The target is a bacterial metallo-beta-lactamase domain-containing protein.

Target sequence: MLFKDIEIIPVPYKHGNITIQGYRINDFAYITDCNFIPETSYPLLENLEVLFLNAVKLGKHPTHFNLEEAINEAKKIKAKKTYLTHISHDIEHEKVSKELPENIYLAYDSLKISLKD

Starting minibinder: MPPPVEEKEFDVPDVLDPNRYIRVKLTLYSDGRMEIAFFDKKSGNLLDAIELSPEIVEYIFNN

Backbone model:
């Protein structure tokens, strides 16, 4: 049975110079296309069971967190489980997975998006 | 692909345009997976979709 008490809250954040939004659905948050989370949005991300958080490969990116930045955000948000998305599919996935902090994982396979990756 | 067991839709305002709504559709499948799809409410265009494994669905919705 699908749940009787579903709450969906937009979570504003930055994509470069513009404000966009992710979503919190009960204890799950989905943050994508993000390179900066304003302080006013962190209260919306408290007490999460699961967080999906974008992490674009190694190195700087103008509109998305890189891996180091995403790990730092995950440690600040403290969801019980964090899945880093948009990571490359190559051999580096296995190596990086072994070096991630506890409760931070790489999402397997890219998320299904209506536009091609 | 298993058939859907339950579907729900919610309208969420766009933070940049209070007159624009994003329609969020949650679809639970018989194998326990859930699809979450995001649409522009006015046009009906699909904007984004993600799939949650049964394990993740359990963490989020069975507590």
């Amino acid at each position: 049975m699908l749940f009787k008490d579903i709450e969906i809250i937009p979570v504003p954040y930055k994509h470069g110079n513009i404000t966009i939004q992710g979503y919190r659905i009960n204890d799950f948050a989905y943050i994508t296309d993000c390179n900066f989370i304003p302080e006013t949005s962190y209260p919306l991300l408290e007490n999460l069971e699961v967080l999906f958080l974008n992490a674009v490969k190694l190195g700087k990116h103008p509109t998305h967190f890189n891996l180091e930045e995403a790990i730092n955000e995950a440690k600040k948000i403290k969801a019980k489980k964090t899945y880093l998305t948009h990571i490359s599919h190559d051999i580096e996935h296995e190596k990086v997975s072994k070096e991630l902090p506890e409760n931070i994982y790489l999402a397997y396979d890219s998320l299904k998006i209506s536009l091609k990756d | 692909m298993p058939p859907p067991v339950e579907e729900k839709e919610f309208d969420v305002p766009d933070v940049l345009d209070p007159n624009r709504y994003i329609r969020v559709k949650l679809t639970l499948y018989s194998d326990g997976r859930m699809e979450i799809a995001f649409f522009d409410k006015k046009s009906g265009n699909l904007l984004d979709a993600i799939e949650l494994s049964p394990e993740i669905v359990e963490y989020i919705f069975n507590n």

Every structure and effect on binding described here is a computed prediction, not a measurement.

## Trial 1: Position 16

What happens on changing the binder's leucine 16 to valine, in a loop that rests on target Thr19?

Predicted affinity rises, and this design becomes the reference. Val16 meets the same threonine, so the contacts do not explain the gain.

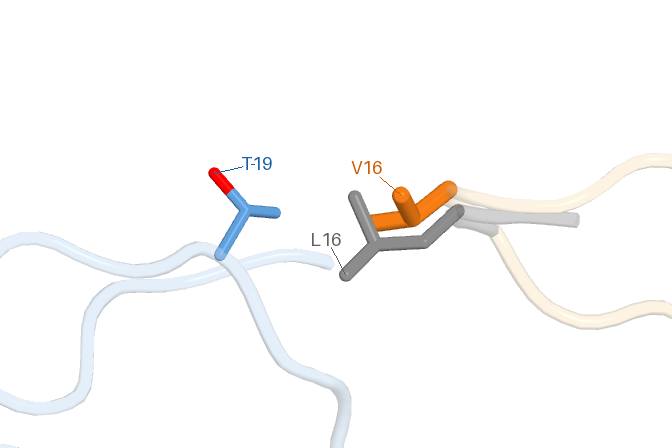
Leucine 16 to valine beside target Thr19, with the old side chain gray, the new one orange and the target blue. Dashes in these pictures mark polar contacts in a single prediction; the text goes by what most predictions agree on, which may be fewer bonds.

## Trial 2: Aromatics on the strands

How does the binder take leucine 28 to tryptophan, glutamate 35 to phenylalanine and alanine 49 to phenylalanine? Leu28 lies against target Leu2 and Phe3, Glu35 has no lasting partner, and Ala49 grazes target Ser114.

Predicted affinity holds about level, so the reference stays. Trp28 moves to target Ile6, binder Leu26 and Met34 lose target Phe3, and neither new phenylalanine finds a steady contact. The bulk seems only to rearrange the packing.

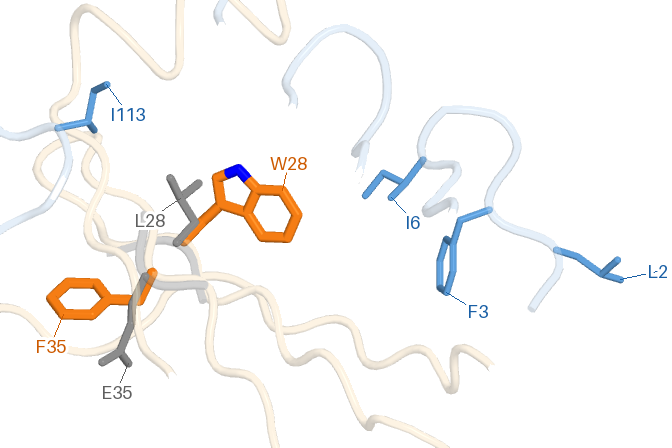
Leucine 28 to tryptophan and glutamate 35 to phenylalanine, with target Leu2, Phe3, Ile6 and Ile113.

## Trial 3: The helix and fourth strand

What comes of glutamate 51 to leucine, isoleucine 56 to methionine and isoleucine 60 to leucine? Binder Glu51 brushes target Ile113. On the helix, Ile56 touches target Val50, Phe52 and Tyr83, and Ile60 touches target Phe28 and Val50.

The result is superior by the score, and all three substitutions enter the reference. Met56 gives up Val50, Leu60 adds Phe52, and Leu51 only skims target Leu111 and Lys112. Methionine and leucine suit helices better than isoleucine and may settle more easily on this hydrophobic patch, though no substitution can be credited alone.

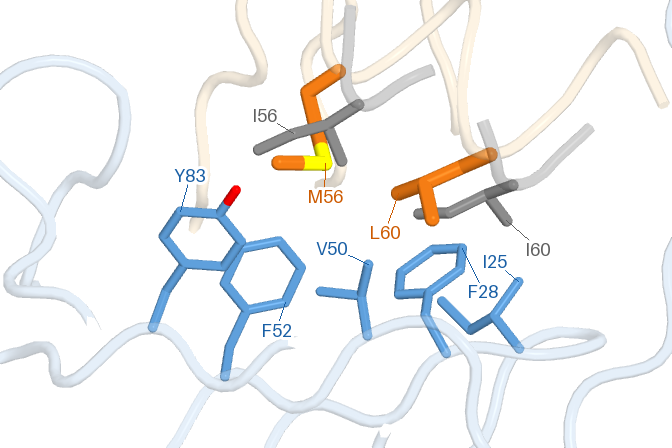
Isoleucine 56 to methionine and isoleucine 60 to leucine, with target Ile25, Phe28, Val50, Phe52 and Tyr83.

## Trial 4: Positions 10, 36 and 49

What follows from phenylalanine 10 to tyrosine, isoleucine 36 to glutamine and alanine 49 to tyrosine? On the binder's strands, Phe10 covers target Ile6 and Ile8, Ile36 covers target Ile25 and Phe28, and Ala49 has no steady contact.

Predicted affinity falls sharply. Tyr10 keeps its partners and Tyr49 forms a backbone hydrogen bond with target Ser114, but Gln36 leaves its hydrophobic neighbors to bond with target Tyr30. Binder Asp48 loses that tyrosine and sits near the like-charged target Asp33. Lost nonpolar packing and charge repulsion are both plausible costs.

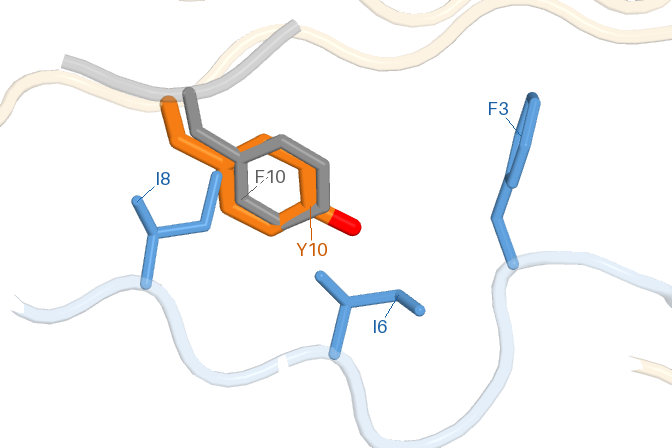
Phenylalanine 10 to tyrosine, with target Phe3, Ile6 and Ile8.

## Trial 5: Positions 6 and 59

How do glutamate 6 to isoleucine and tyrosine 59 to glutamate fare? Binder Glu6 hydrogen-bonds to the backbone of target Leu2 and touches Phe3. Binder Tyr59 hydrogen-bonds to target Glu49 and leans on Val50 and Lys81.

This pair is inferior by the score. Ile6 keeps Phe3, but its side chain cannot hydrogen-bond. Glu59 makes a salt bridge with Lys81, yet abandons Val50 and brings negative charge close to Glu49. The bridge apparently cannot repay these losses.

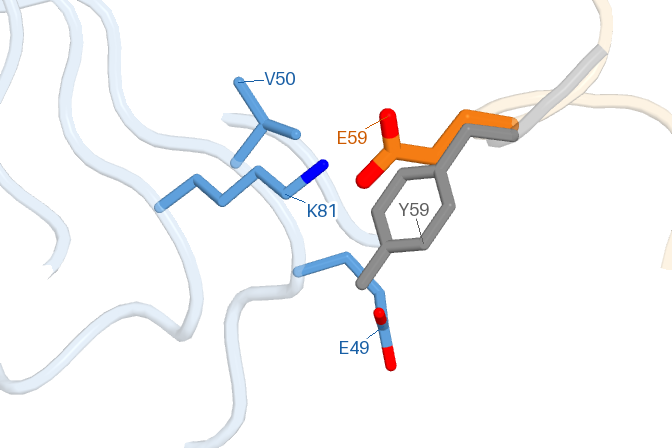
Tyrosine 59 to glutamate, with target Glu49, Val50 and Lys81.

## Trial 6: Position 15

What does valine 15 to phenylalanine do? This binder loop residue nestles against target Pro10, Pro12 and Gln21, and its backbone hydrogen-bonds to Gln21.

Predicted affinity falls. Phe15 keeps the bond but now lies on target Pro12 and Thr19. Nearby, binder Pro13 loses its own backbone bond to Gln21, and binder Val12 leaves target Tyr23. The large ring probably unseats this stretch of chain.

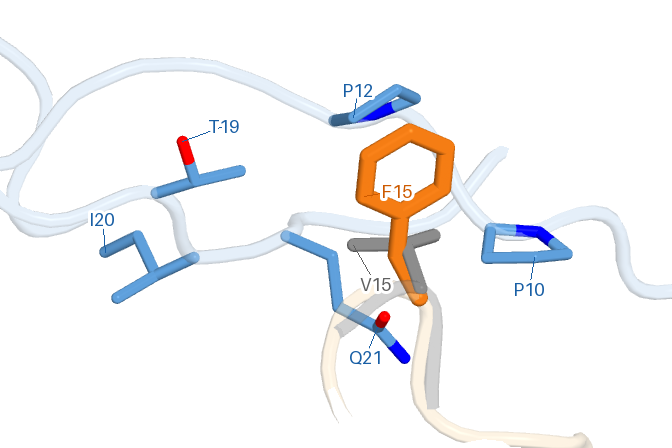
Valine 15 to phenylalanine, with target Pro10, Pro12, Thr19, Ile20 and Gln21.

## Trial 7: Positions 15 and 50

What about valine 15 to serine with isoleucine 50 to tyrosine? Binder Val15 sits on the target's Pro10, Pro12 and Gln21, while Ile50, on the fourth strand, rests on target Tyr30.

The design is far inferior by the score. Ser15 adds a hydrogen bond to Gln21, and Tyr50 one to target Thr32. However, binder Pro13 loses its Gln21 bond, Val12 loses target Tyr23, Phe38 loses Tyr30, and Asp48 approaches target Asp33. The new bonds seem poor compensation for the disturbed fit.

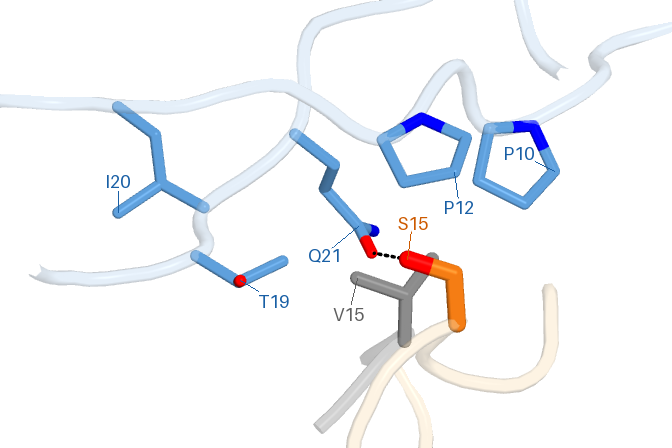
Valine 15 to serine, with target Pro10, Pro12, Thr19, Ile20 and Gln21.

## Trial 8: Position 48

What is the effect of aspartate 48 to serine? On the binder's fourth strand, Asp48 both hydrogen-bonds to and presses against target Tyr30.

Predicted affinity is essentially unchanged, and the substitution is not kept. Ser48 preserves the bond without the packing, while binder Ile50 picks up target Phe52. The negative charge appears dispensable.

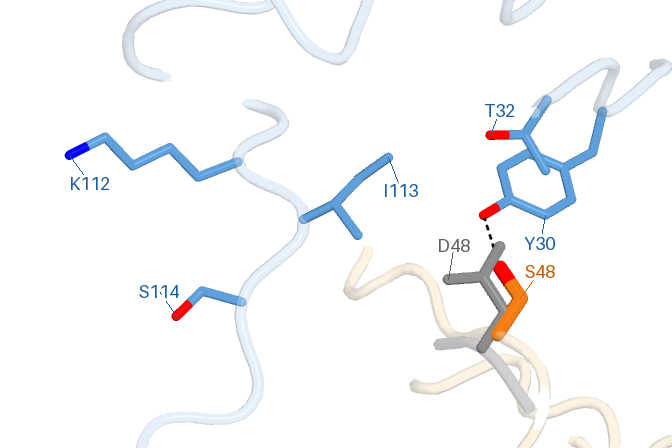
Aspartate 48 to serine, with target Tyr30, Thr32, Lys112, Ile113 and Ser114.

## Trial 9: Position 61

How does phenylalanine 61 to leucine play out on the binder's helix, where the ring touches target Phe28?

Predicted affinity goes down. Leu61 meets target Phe3 instead. Binder Ile50 and Leu52 move onto Phe28, but Ile36 loses it, Leu60 loses target Val50, and Tyr59 loses its bond to target Glu49. The ring may help seat the whole helix.

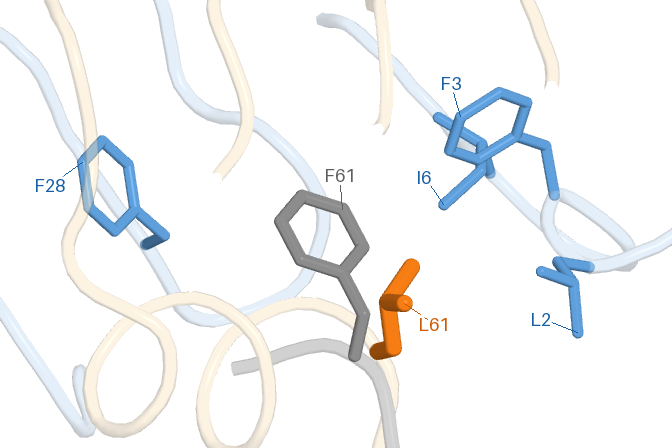
Phenylalanine 61 to leucine, with target Leu2, Phe3, Ile6 and Phe28.

## Trial 10: Swapping isomers

What if the binder takes isoleucine 22 to leucine and leucine 51 to isoleucine? Both are strand residues with only glancing contacts, Ile22 with target Gln21 and Tyr23, and Leu51 with target Leu111 and Lys112.

By the score, the swap is inferior. Leu22 is just as peripheral, while Ile51 gains backbone hydrogen bonds with target Leu111 and Ile113. These contacts offer no explanation for the decline.

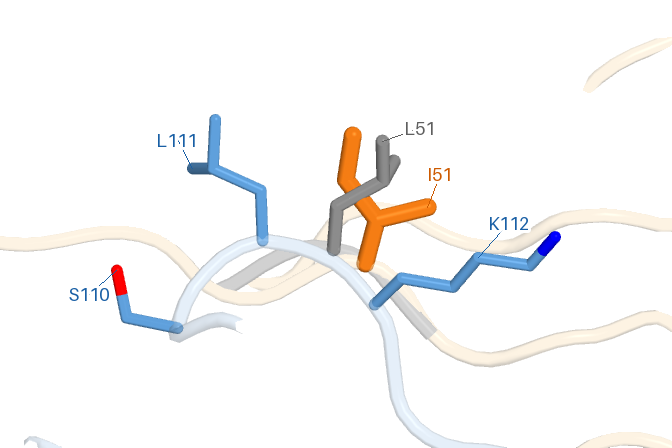
Leucine 51 to isoleucine, with target Ser110, Leu111 and Lys112.

## Trial 11: Positions 16, 38 and 56

Where do valine 16 to tyrosine, phenylalanine 38 to isoleucine and methionine 56 to isoleucine lead? The binder's Val16 touches target Thr19, its Phe38 spans target Tyr23 and Tyr30, and its Met56 lies on target Phe52 and Tyr83.

Predicted affinity falls a long way. Tyr16 keeps Thr19, but Ile38 reaches only Tyr23 and Ile56 only Tyr83. Binder Pro13 also loses its bond to target Gln21. Thinner coverage of the target's aromatic rings is a likely contributor, although the substitutions cannot be separated.

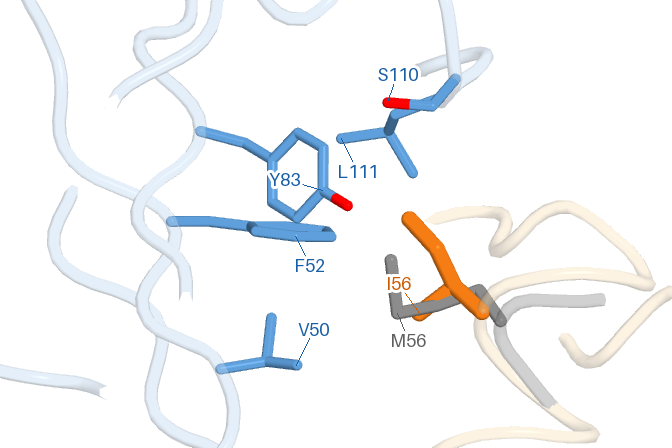
Methionine 56 to isoleucine, with target Val50, Phe52, Tyr83, Ser110 and Leu111.

## Trial 12: Reversing a charge

What happens with lysine 8 to glutamate, where the binder's first strand meets target Phe3?

The two designs are about equal by the score, so Lys8 remains. Glu8 touches the same ring, suggesting that this contact depends on the side chain's carbon stem more than its charge.

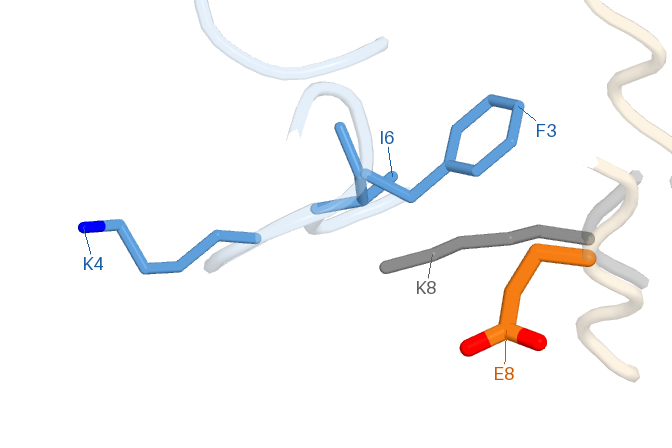
Lysine 8 to glutamate, with target Phe3, Lys4 and Ile6.

## Trial 13: Two aspartates

How does the binder respond to aspartate 14 to histidine and aspartate 48 to glutamine? Asp14, in the loop, skims target Gln21, and Asp48 hydrogen-bonds to target Tyr30.

Predicted affinity falls. His14 stays marginal, while Gln48 lies against Tyr30 and target Thr32 without the bond. Since serine kept that bond at no apparent cost, its loss is a reasonable suspect, though His14 may contribute.

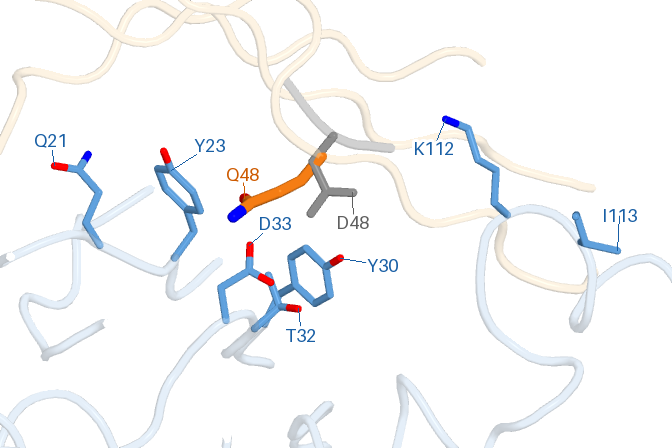
Aspartate 48 to glutamine, with target Gln21, Tyr23, Tyr30, Thr32, Asp33, Lys112 and Ile113.

## Trial 14: The loop and helix

What results from valine 15 to serine with glutamate 58 to isoleucine? Binder Val15 contacts target Pro10, Pro12 and Gln21, whereas Glu58, on the helix, has no regular partner.

The combination proves inferior by the score. Ile58 finds no partner either. Ser15 hydrogen-bonds to Gln21 but loses Pro10, and binder Pro13 again loses its Gln21 bond. That bond disappears in every design that replaces Val15, suggesting that valine's compact shape positions the neighboring backbone.

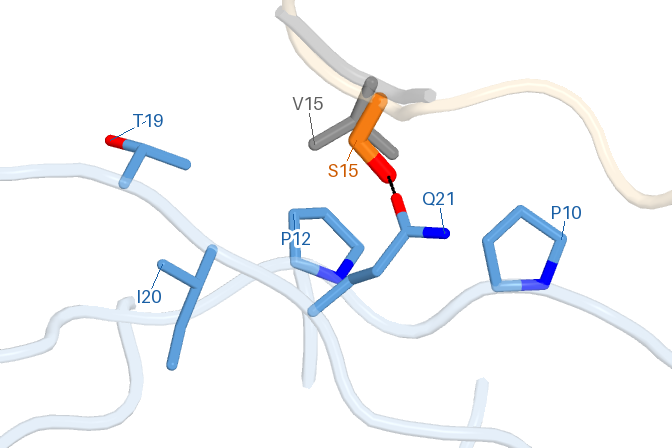
Valine 15 to serine, with target Pro10, Pro12, Thr19, Ile20 and Gln21.

## Trial 15: Positions 13, 28 and 36

What do proline 13 to tyrosine, leucine 28 to proline and isoleucine 36 to serine bring? Binder Pro13 bonds through its backbone to target Gln21, Leu28 grazes target Met1 and Phe3, and Ile36 sits on target Ile25 and Phe28.

Predicted affinity falls steeply, and the binder shifts on the target. Tyr13 keeps the bond and adds target Pro10, but Pro28 merely brushes Phe3 and Ser36 scarcely reaches Ile25. Proline may disrupt the second strand, and serine, like glutamine earlier, probably leaves hydrophobic surface poorly covered.

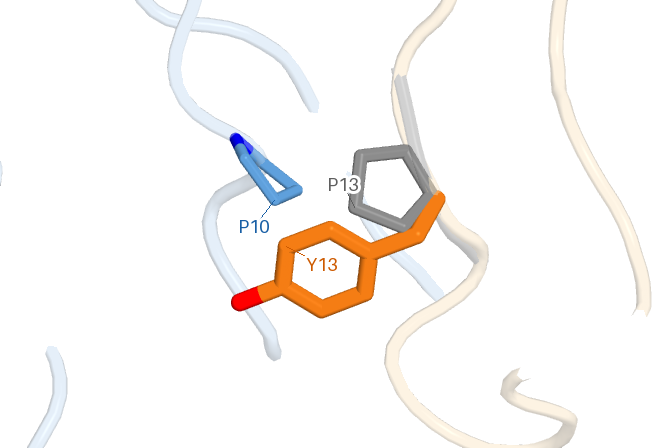
Proline 13 to tyrosine, with target Pro10.

## Trial 16: Positions 34 and 48

What comes of methionine 34 to alanine with aspartate 48 to serine? Binder Met34, on the third strand, touches target Phe3, and Asp48 hydrogen-bonds to target Tyr30.

Predicted affinity rises, and both substitutions join the reference. Ser48 keeps the bond and Ala34 hardly reaches Phe3, while binder Lys8, Ile50 and Phe61 gain target Met1, Phe52 and Ile6, respectively. Ser48 alone was neutral, which points to Ala34 or the pairing. The smaller side chain may let its neighbors settle closer.

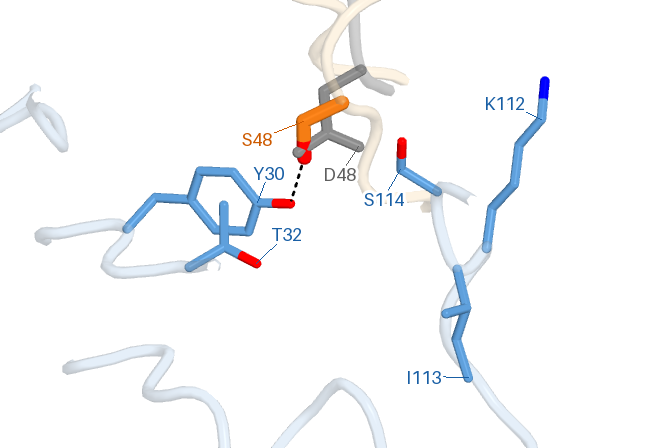
Aspartate 48 to serine, with target Tyr30, Thr32, Lys112, Ile113 and Ser114.

## What this target wants

The design from trial 16 is the best overall, far superior to the start by the score and with a confidently predicted interface. It carries Val16, Ala34, Ser48, Leu51, Met56 and Leu60.

Final sequence: MPPPVEEKEFDVPDVVDPNRYIRVKLTLYSDGRAEIAFFDKKSGNLLSAILLSPEMVEYLFNN

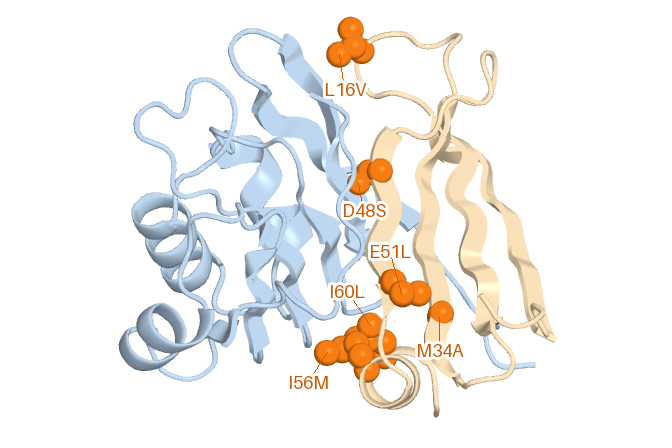
The final complex, with the target pale blue, the binder pale orange and side chains that differ from the start as orange spheres.

The predictions favor broad hydrophobic coverage of the target's strands. Binder Phe10 and Val12 cover target Ile8 and its neighbors, Ile36 covers Ile25 and Phe28, and Phe38 spans Tyr23 and Tyr30, with Ile50 alongside. On the helix, the favored set is flexible Met56 and Leu60 over target Phe52, with aromatic Tyr59 and Phe61.

Elsewhere, the predictions favor compact side chains: valines at binder positions 15 and 16, and alanine at 34 alongside serine at 48. The hydrogen bonds that appear worth preserving join binder Pro13 and Val15 to target Gln21, position 48 to Tyr30, Glu6 to the Leu2 backbone, and Tyr59 to Glu49.

They disfavor a bulky or polar residue at binder position 15, leucine at 61, polar residues at 36 and acids close to target Asp33 or Glu49, though several of these lessons rest on combined substitutions. A new hydrogen bond or salt bridge does not raise predicted affinity in any design here that gives up established packing to make it.